The target was small nuclear ribonucleoprotein G from Dikarya.

Target sequence: MSKAAAPDLKKYLDKQVFVQLNGSRKVYGVLRGYDIFLNIVVEDAYEEKSTGEKAPIGSAAIRGNSVIMIEALDKIA

Starting nanobody, numbered sequentially along the chain: QLQLVESGGGLVQAGGSMRLSCAASRNIGSLVTGWHRQAPGKQRELVAKIYRGDPDYADSVKGRFTISRDNTKNTVYLQMNSLKVEDTAVYYCAAAPFGYPEGYWGQGTQVTVSS

The two are predicted to dock like this:
Amino acid sequence: MSKAAAPDLKKYLDKQVFVQLNGSRKVYGVLRGYDIFLNIVVEDAYEEKSTGEKAPIGSAAIRGNSVIMIEALDKIA
Amino acid sequence: QLQLVESGGGLVQAGGSMRLSCAASRNIGSLVTGWHRQAPGKQRELVAKIYRGDPDYADSVKGRFTISRDNTKNTVYLQMNSLKVEDTAVYYCAAAPFGYPEGYWGQGTQVTVSS
Repeated sequence: MSKAAAPDLKKYLDKQVFVQLNGSRKVYGVLRGYDIFLNIVVEDAYEEKSTGEKAPIGSAAIRGNSVIMIEALDKIA
Repeated sequence: QLQLVESGGGLVQAGGSMRLSCAASRNIGSLVTGWHRQAPGKQRELVAKIYRGDPDYADSVKGRFTISRDNTKNTVYLQMNSLKVEDTAVYYCAAAPFGYPEGYWGQGTQVTVSS
């Protein structure tokens, strides 16, 4: 299971992340917020289209149940 | 300064139903609200949440539990049907602004499911 628990999300805060969403949607950006219900806020975000094109989307408020996986693109430590 | 008070817990036979209530001390319409639970020796886990009328559930409770919110009464409900022994836990009401790591928690209410 790649979905992180709330304590694990703290280590991604202010890091560049990749977020895999339901429906094969992919978002890149900086993790700026998370909550005790595992919702997240990603800023300076881009959505990768099925064509491979990356479109800027600004800030994204993402419901936790839509998140399949989150990966750090920056060194977490 | 938000206070959350749970009620409705108790002892119930497996296969039974129970409804938990969480009364909030003020308006909760802009918050994510929901329920976590903690069984003995286990980590606290998210059970259900609701935000702007949109509910979401842990896989282990989907189809058996229903979360709802009455904003006019500042109250969140968890209807628990087809209860199983593994649902035995302390259930905590919680609320937080979306994406904000600090939240408000109730004191918890015990739910015990006997076989």

All structures described here, and all gains and losses in binding, were computed rather than measured.

The first variant was D56Y/P97M/F98Y. In the starting binder, Asp56 of CDR2 rested against target Asn65, while in CDR3 Pro97 grazed target Asp35 and Phe98 lay across target Asn39, Val41 and Ala61. The mutations likely made the nanobody a looser binder, according to the prediction, and the starting design remained the parent. The variant could not be placed reliably on the target, so no particular contact explained the loss.

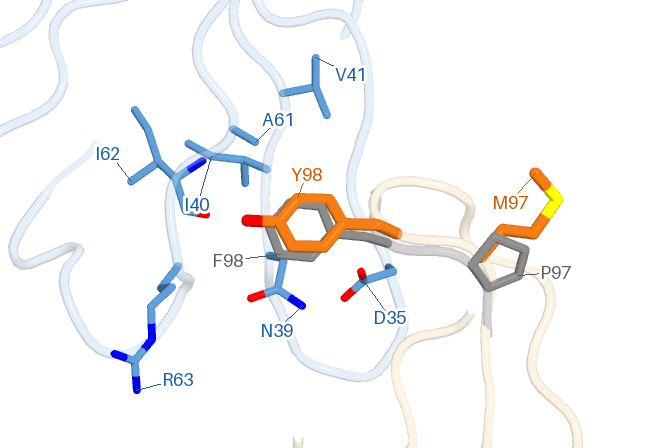
F98Y and P97M near target Asp35, Asn39, Val41 and Ala61, with old side chains in gray, new ones in orange and target residues in blue. Each close-up shows one of several predicted models, with close polar atoms joined by dashes; a bond that most other predictions lack is treated as absent in the text.

In D54G/D56R/F98Y, the binder's Asp56 and Phe98 were replaced along with Asp54, which formed a salt bridge with target Arg63. This variant was expected to bind less tightly than the parent and was discarded. Its binding mode was uncertain, although removing two acidic side chains and adding a basic one plausibly made CDR2 a poorer partner for the target's arginine.

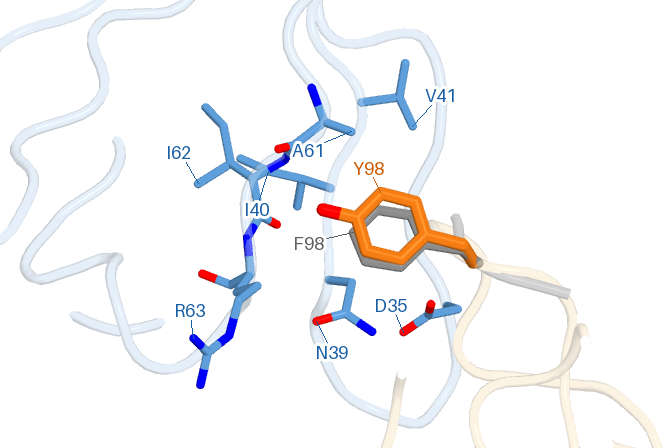
F98Y superposed on the parent's pose, with target Asn39, Val41, Ala61 and Arg63.

A94M/F98K/G99R altered Phe98 and two other CDR3 residues: Ala94, which lay against target Phe37, and Gly99, whose backbone hydrogen-bonded to target Tyr34 and Asp35. Introducing these mutations was predicted to lower binding. No dependable complex emerged. Long, flexible side chains may have been ill suited to sites previously occupied by small residues and a flat, nonpolar ring.

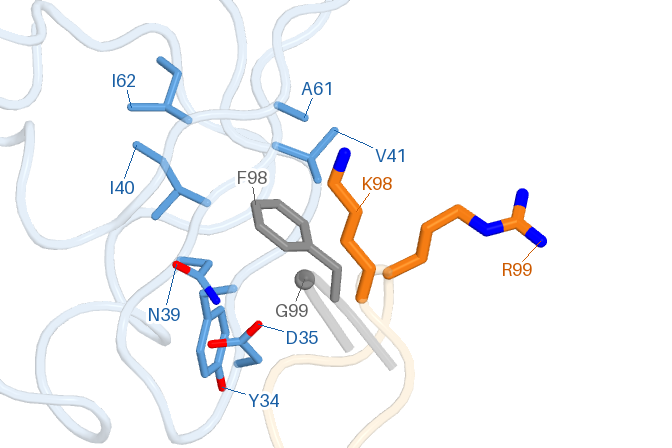
F98K and G99R superposed on the parent's pose, with target Tyr34, Asp35, Asn39 and Val41.

G34I/A95V enlarged the binder's Gly34, in marginal contact with target Phe37, and Ala95, which skimmed target Ile36 and Phe37. Relative to the parent, computed binding deteriorated. The new contacts could not be established, but the branched side chains may have needed more room than the nanobody's fold or the interface allowed.

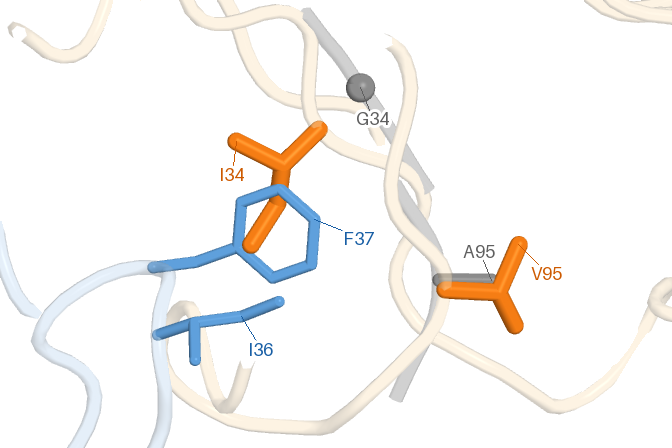
A95V and G34I superposed on the parent's pose, with target Ile36 and Phe37.

F98S/P101Y removed the binder's ring from target Asn39, Val41 and Ala61 and replaced Pro101, which sat against target Tyr34. This pair tended to worsen modelled binding, and the parent stood. No trustworthy geometry was obtained. Serine offers little nonpolar surface, and an aromatic ring further along the loop apparently did not compensate.

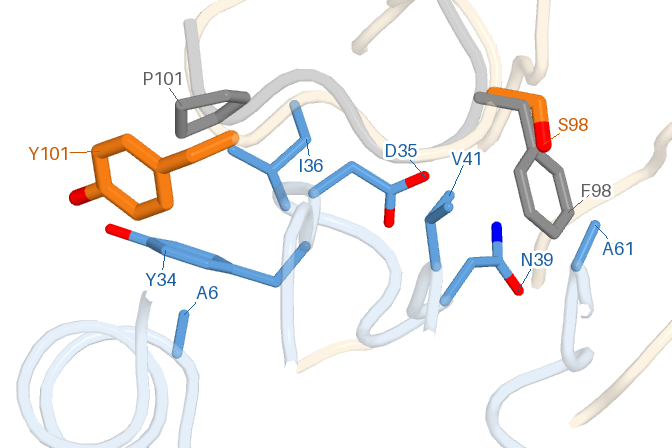
P101Y and F98S superposed on the parent's pose, with target Tyr34, Asn39, Val41 and Ala61.

P97K/G103A changed two peripheral CDR3 residues: Pro97, which brushed target Asp35, and Gly103, which only just reached target Ile36. The mutations were predicted to make the nanobody a much tighter binder, and this variant became the parent. Ala103 now packed against target Ile36, as did the binder's framework His36, while its Ala96 lost close contact with that residue. Lys97 still only brushed target Asp35, without a salt bridge. The added methyl group may have improved the hydrophobic fit around the isoleucine, although removing the proline could also have relaxed the loop, and neither mutation was tested alone.

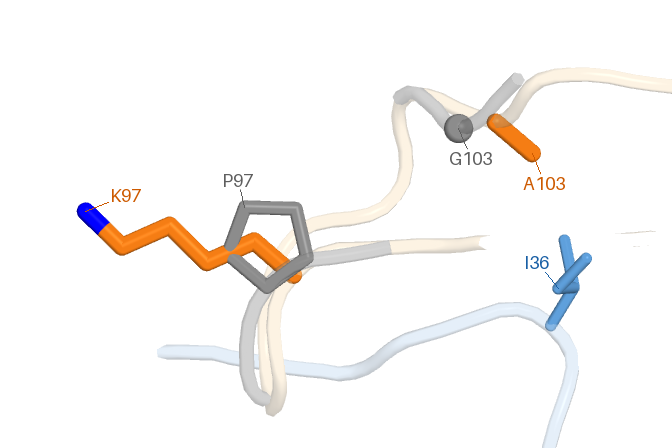
G103A and P97K, shown with target Ile36.

G34M/A94G/G99L replaced the binder's Gly34 and Ala94, respectively in light and close contact with target Phe37, together with Gly99, the backbone partner of target Tyr34 and Asp35. The variant was expected to bind far less tightly than the new parent. Its position on the target was unresolved. Bulk at the glycines may have caused crowding or backbone strain, while truncating Ala94 removed a methyl group that had supported the target's ring.

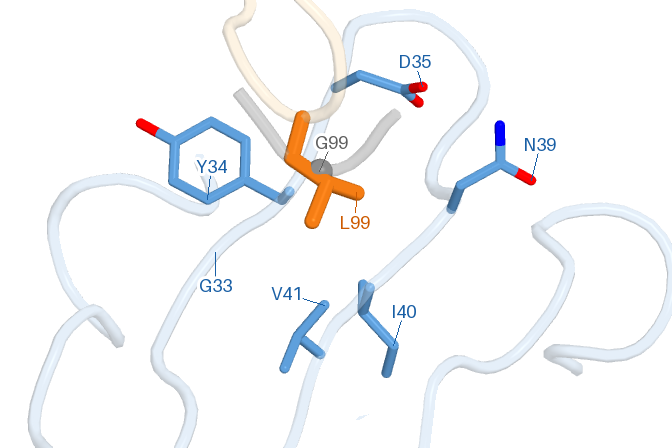
G99L near target Gly33, Tyr34 and Asp35.

In T33M/Y100S, the binder's Thr33 had lain at the fringe of target Phe37, and its Tyr100 had shared a main-chain hydrogen bond with target Tyr34. Introducing the pair lowered predicted binding, and it was not retained. Met33 stayed at the fringe and Ser100 kept the hydrogen bond, so the contacts did not explain the decline.

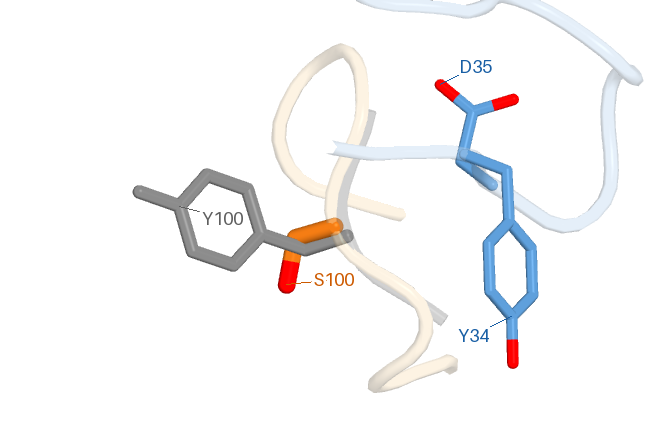
Y100S beside target Tyr34 and Asp35.

G29S/K49S/Y100S combined the same Tyr100 mutation with changes at the binder's Gly29, which had no persistent target contact, and Lys49, which leaned on target Phe37 and hydrogen-bonded to target Asn39. Relative to the parent, computed binding improved greatly, and all three mutations were carried forward. Ser49 kept the Phe37 contact and hydrogen-bonded instead to target Arg63, which also gained a bond from the backbone of binder Asp54. Ser29 remained unengaged, and Ser100 preserved the main-chain bond. Lys49 had been close to target Arg63 in the starting design, so a small, neutral hydroxyl side chain may have relieved charge repulsion and let the arginine settle against CDR2. That contribution was not isolated, however.

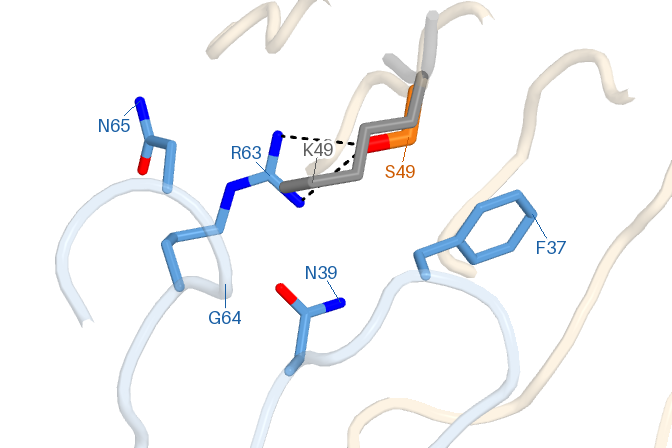
K49S among target Phe37, Asn39 and Arg63.

V32F/Y51G/A94W put aromatic rings at the binder's Val32 and Ala94, both against target Phe37, and removed the side chain of Tyr51, which lay along target Arg63. This combination tended to worsen modelled binding severely. No reliable complex was obtained. The larger residues may have filled the space needed by the target's phenylalanine, while glycine could offer its arginine little support.

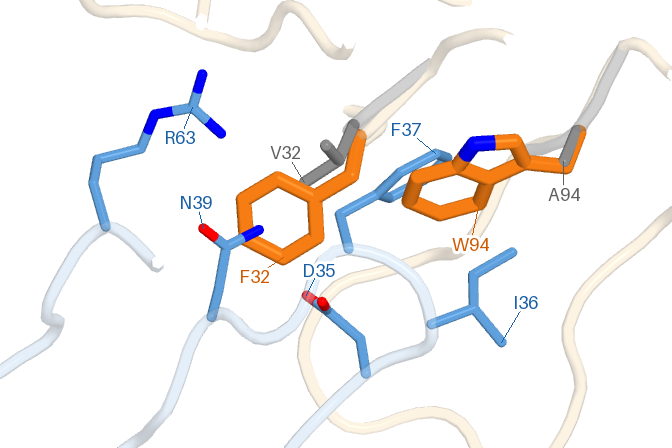
V32F and A94W superposed on the parent's pose, with target Ile36, Phe37 and Asn39.

D54F/F98L replaced the binder's Asp54, which held target Arg63 by a salt bridge and a backbone hydrogen bond, and Phe98, which in this parent covered target Asn39, Val41, Ala61, Ile62 and Arg63. By the computed estimate, the pair likely made a much looser binder. Phe54 kept the backbone bond but could not form the salt bridge, and Leu98 packed only against target Asn39. Both the lost charge pairing and the smaller buried surface probably contributed.

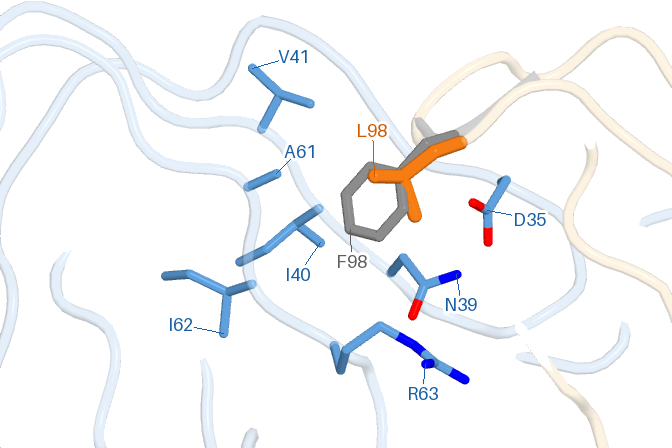
F98L facing target Asn39, Val41, Ala61, Ile62 and Arg63.

V32W/S49M/Y51W enlarged three binder residues: Val32 beside target Phe37, Tyr51 beside target Arg63, and Ser49, which engaged both. The variant was expected to bind much less tightly than the parent. Trp32 reached target Phe37, Asn39 and Arg63, and binder Ala96 regained its packing with target Ile36. However, Met49 lacked the hydrogen bond to Arg63, Trp51 made no lasting contact, and the arginine also lost the Asp54 backbone bond and its contact with Phe98. The added packing seemingly could not offset the disturbance around this target residue.

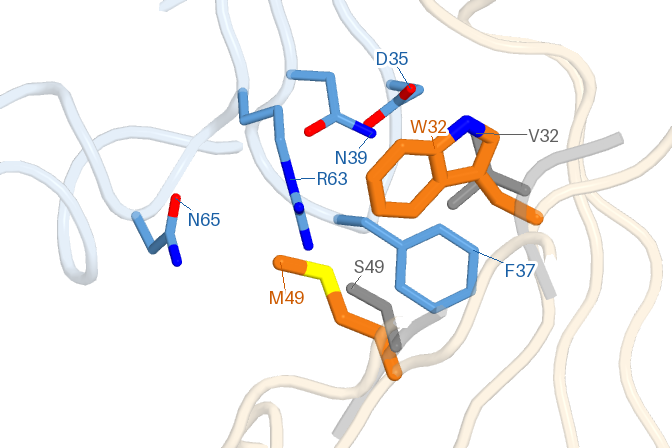
V32W and S49M near target Phe37, Asn39 and Arg63.

G34N/I50R/F98Y changed the binder's Gly34 and Ile50, in glancing contact with target Phe37 and Arg63 respectively, and added a hydroxyl to the extensively packed Phe98. Introducing these mutations was predicted to lower binding sharply. The arrangement of the complex was uncertain, leaving crowding at position 34, repulsion between arginines and a poorly accommodated hydroxyl as possible causes.

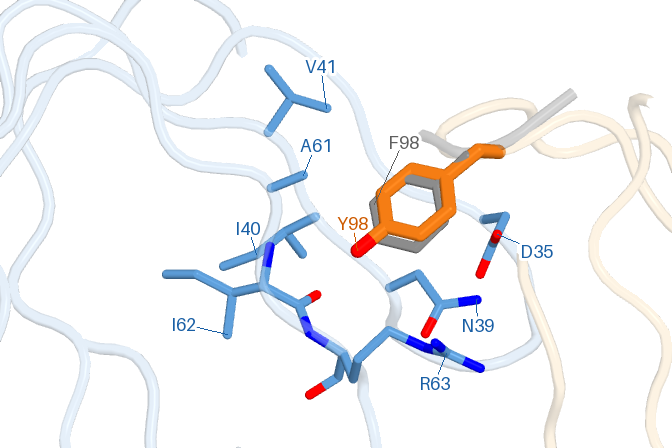
F98Y beside target Asn39, Val41, Ala61 and Arg63.

A96R/G99D placed charges at the binder's Ala96, which lightly touched target Asp35, Ile36 and Phe37, and at Gly99, bonded through its backbone to target Tyr34 and Asp35. Relative to the parent, predicted binding deteriorated steeply. No well-defined binding mode remained. Arginine may have been too large for its site, and Asp99 may have strained the loop or been repelled by target Asp35.

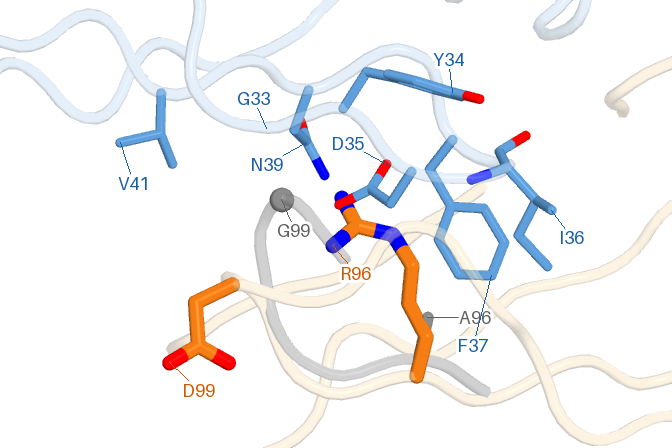
G99D and A96R superposed on the parent's pose, with target Tyr34, Asp35, Ile36 and Phe37.

F98L/P101L substituted leucine for the binder's Phe98, on the target patch around Val41, and for Pro101, against target Tyr34. The pair tended to worsen computed binding. Leu101 retained the packing against Tyr34 and added a main-chain hydrogen bond to it, but Leu98 covered only target Asn39 and Ala61, losing Val41, Ile62 and Arg63. As in D54F/F98L, this suggested that hydrophobicity could not substitute for the reach of the ring.

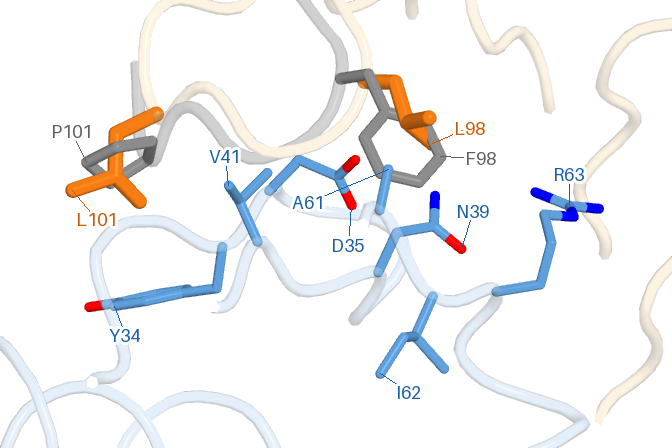
F98L and P101L with target Tyr34, Asn39, Val41 and Ala61.

S49K/K97R/F98Y restored lysine in place of the binder's Ser49, a partner of target Phe37 and Arg63, and changed Lys97, at the edge of target Asp35, and Phe98, over the target's Val41 patch. The mutations were predicted to make a far looser binder. Lys49 again bonded to target Asn39 rather than Arg63, and the backbone bond from binder Asp54 disappeared, reversing the changes seen with serine. Tyr98 hydrogen-bonded to the backbone of target Arg63 but packed only against Asn39 and Ala61, while Arg97 stayed peripheral. Renewed repulsion and reduced ring packing were both plausible causes.

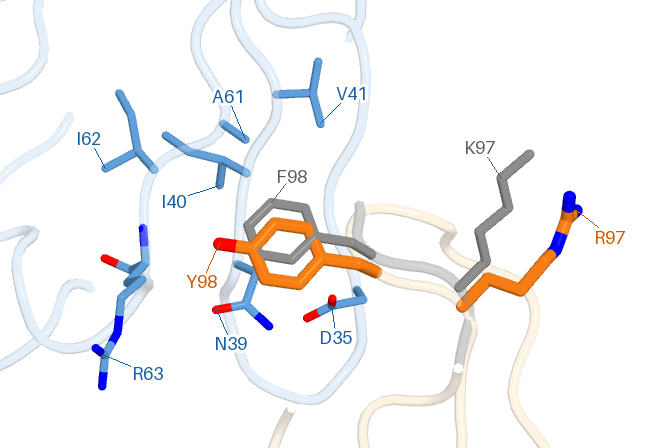
F98Y and K97R near target Asp35, Asn39, Ala61 and Arg63.

V32K/S100V replaced the binder's Val32, against target Phe37, and Ser100, which bonded to target Tyr34 through the main chain. The variant was expected to bind far less tightly than the parent and was discarded. Its contacts could not be assigned with confidence. A long, charged side chain may have disrupted the nonpolar seat of the target's ring, although an effect of Val100 could not be excluded.

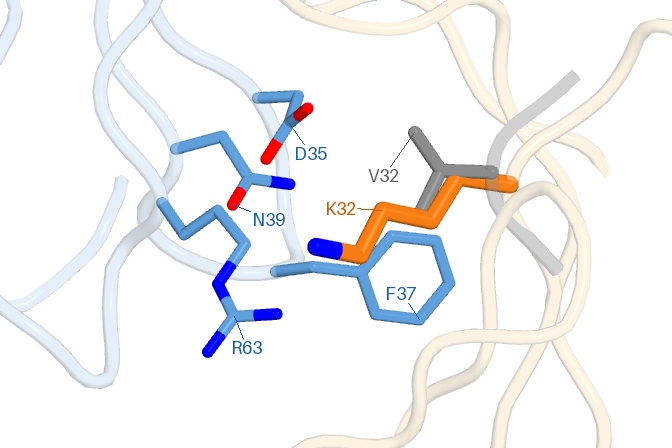
V32K near target Asp35, Phe37, Asn39 and Arg63.

The best design overall was G29S/K49S/P97K/Y100S/G103A, which had a confidently modelled interface and was predicted to bind far more tightly than the starting nanobody.

Final sequence: QLQLVESGGGLVQAGGSMRLSCAASRNISSLVTGWHRQAPGKQRELVASIYRGDPDYADSVKGRFTISRDNTKNTVYLQMNSLKVEDTAVYYCAAAKFGSPEAYWGQGTQVTVSS

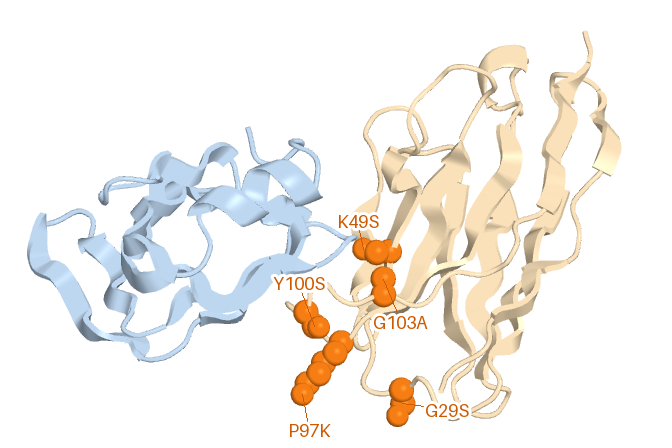
The final complex, with the target in pale blue, the binder in pale orange and side chains that differ from the start as orange spheres.

Taken together, the predictions favored a binder that enclosed target Ile36 and Phe37 without crowding them. Binder Val32, His36, Leu46, Ser49 and Ala94 seated the phenylalanine, while His36, Ala103 and Trp105 surrounded the isoleucine, with His36 also bonding to its backbone. Target Arg63 was best served by a small polar residue at binder position 49, tyrosine at 51 and an acidic residue at 54, with binder Asp56 engaging target Asn65 nearby. In CDR3, the favored arrangement had Phe98 spanning target Asn39, Val41 and Ala61 to Arg63, the Gly99 and Ser100 backbones paired with that of target Tyr34, and Pro101 packed against the same residue.

Because mutations were always made in groups, preferences at single positions remained inferences. Within that limit, the predictions argued against enlarging the binder's Val32, Gly34, Ala94 or Gly99, placing positive charge near target Arg63, giving up the salt bridge from binder Asp54, or replacing Phe98, even with leucine or tyrosine.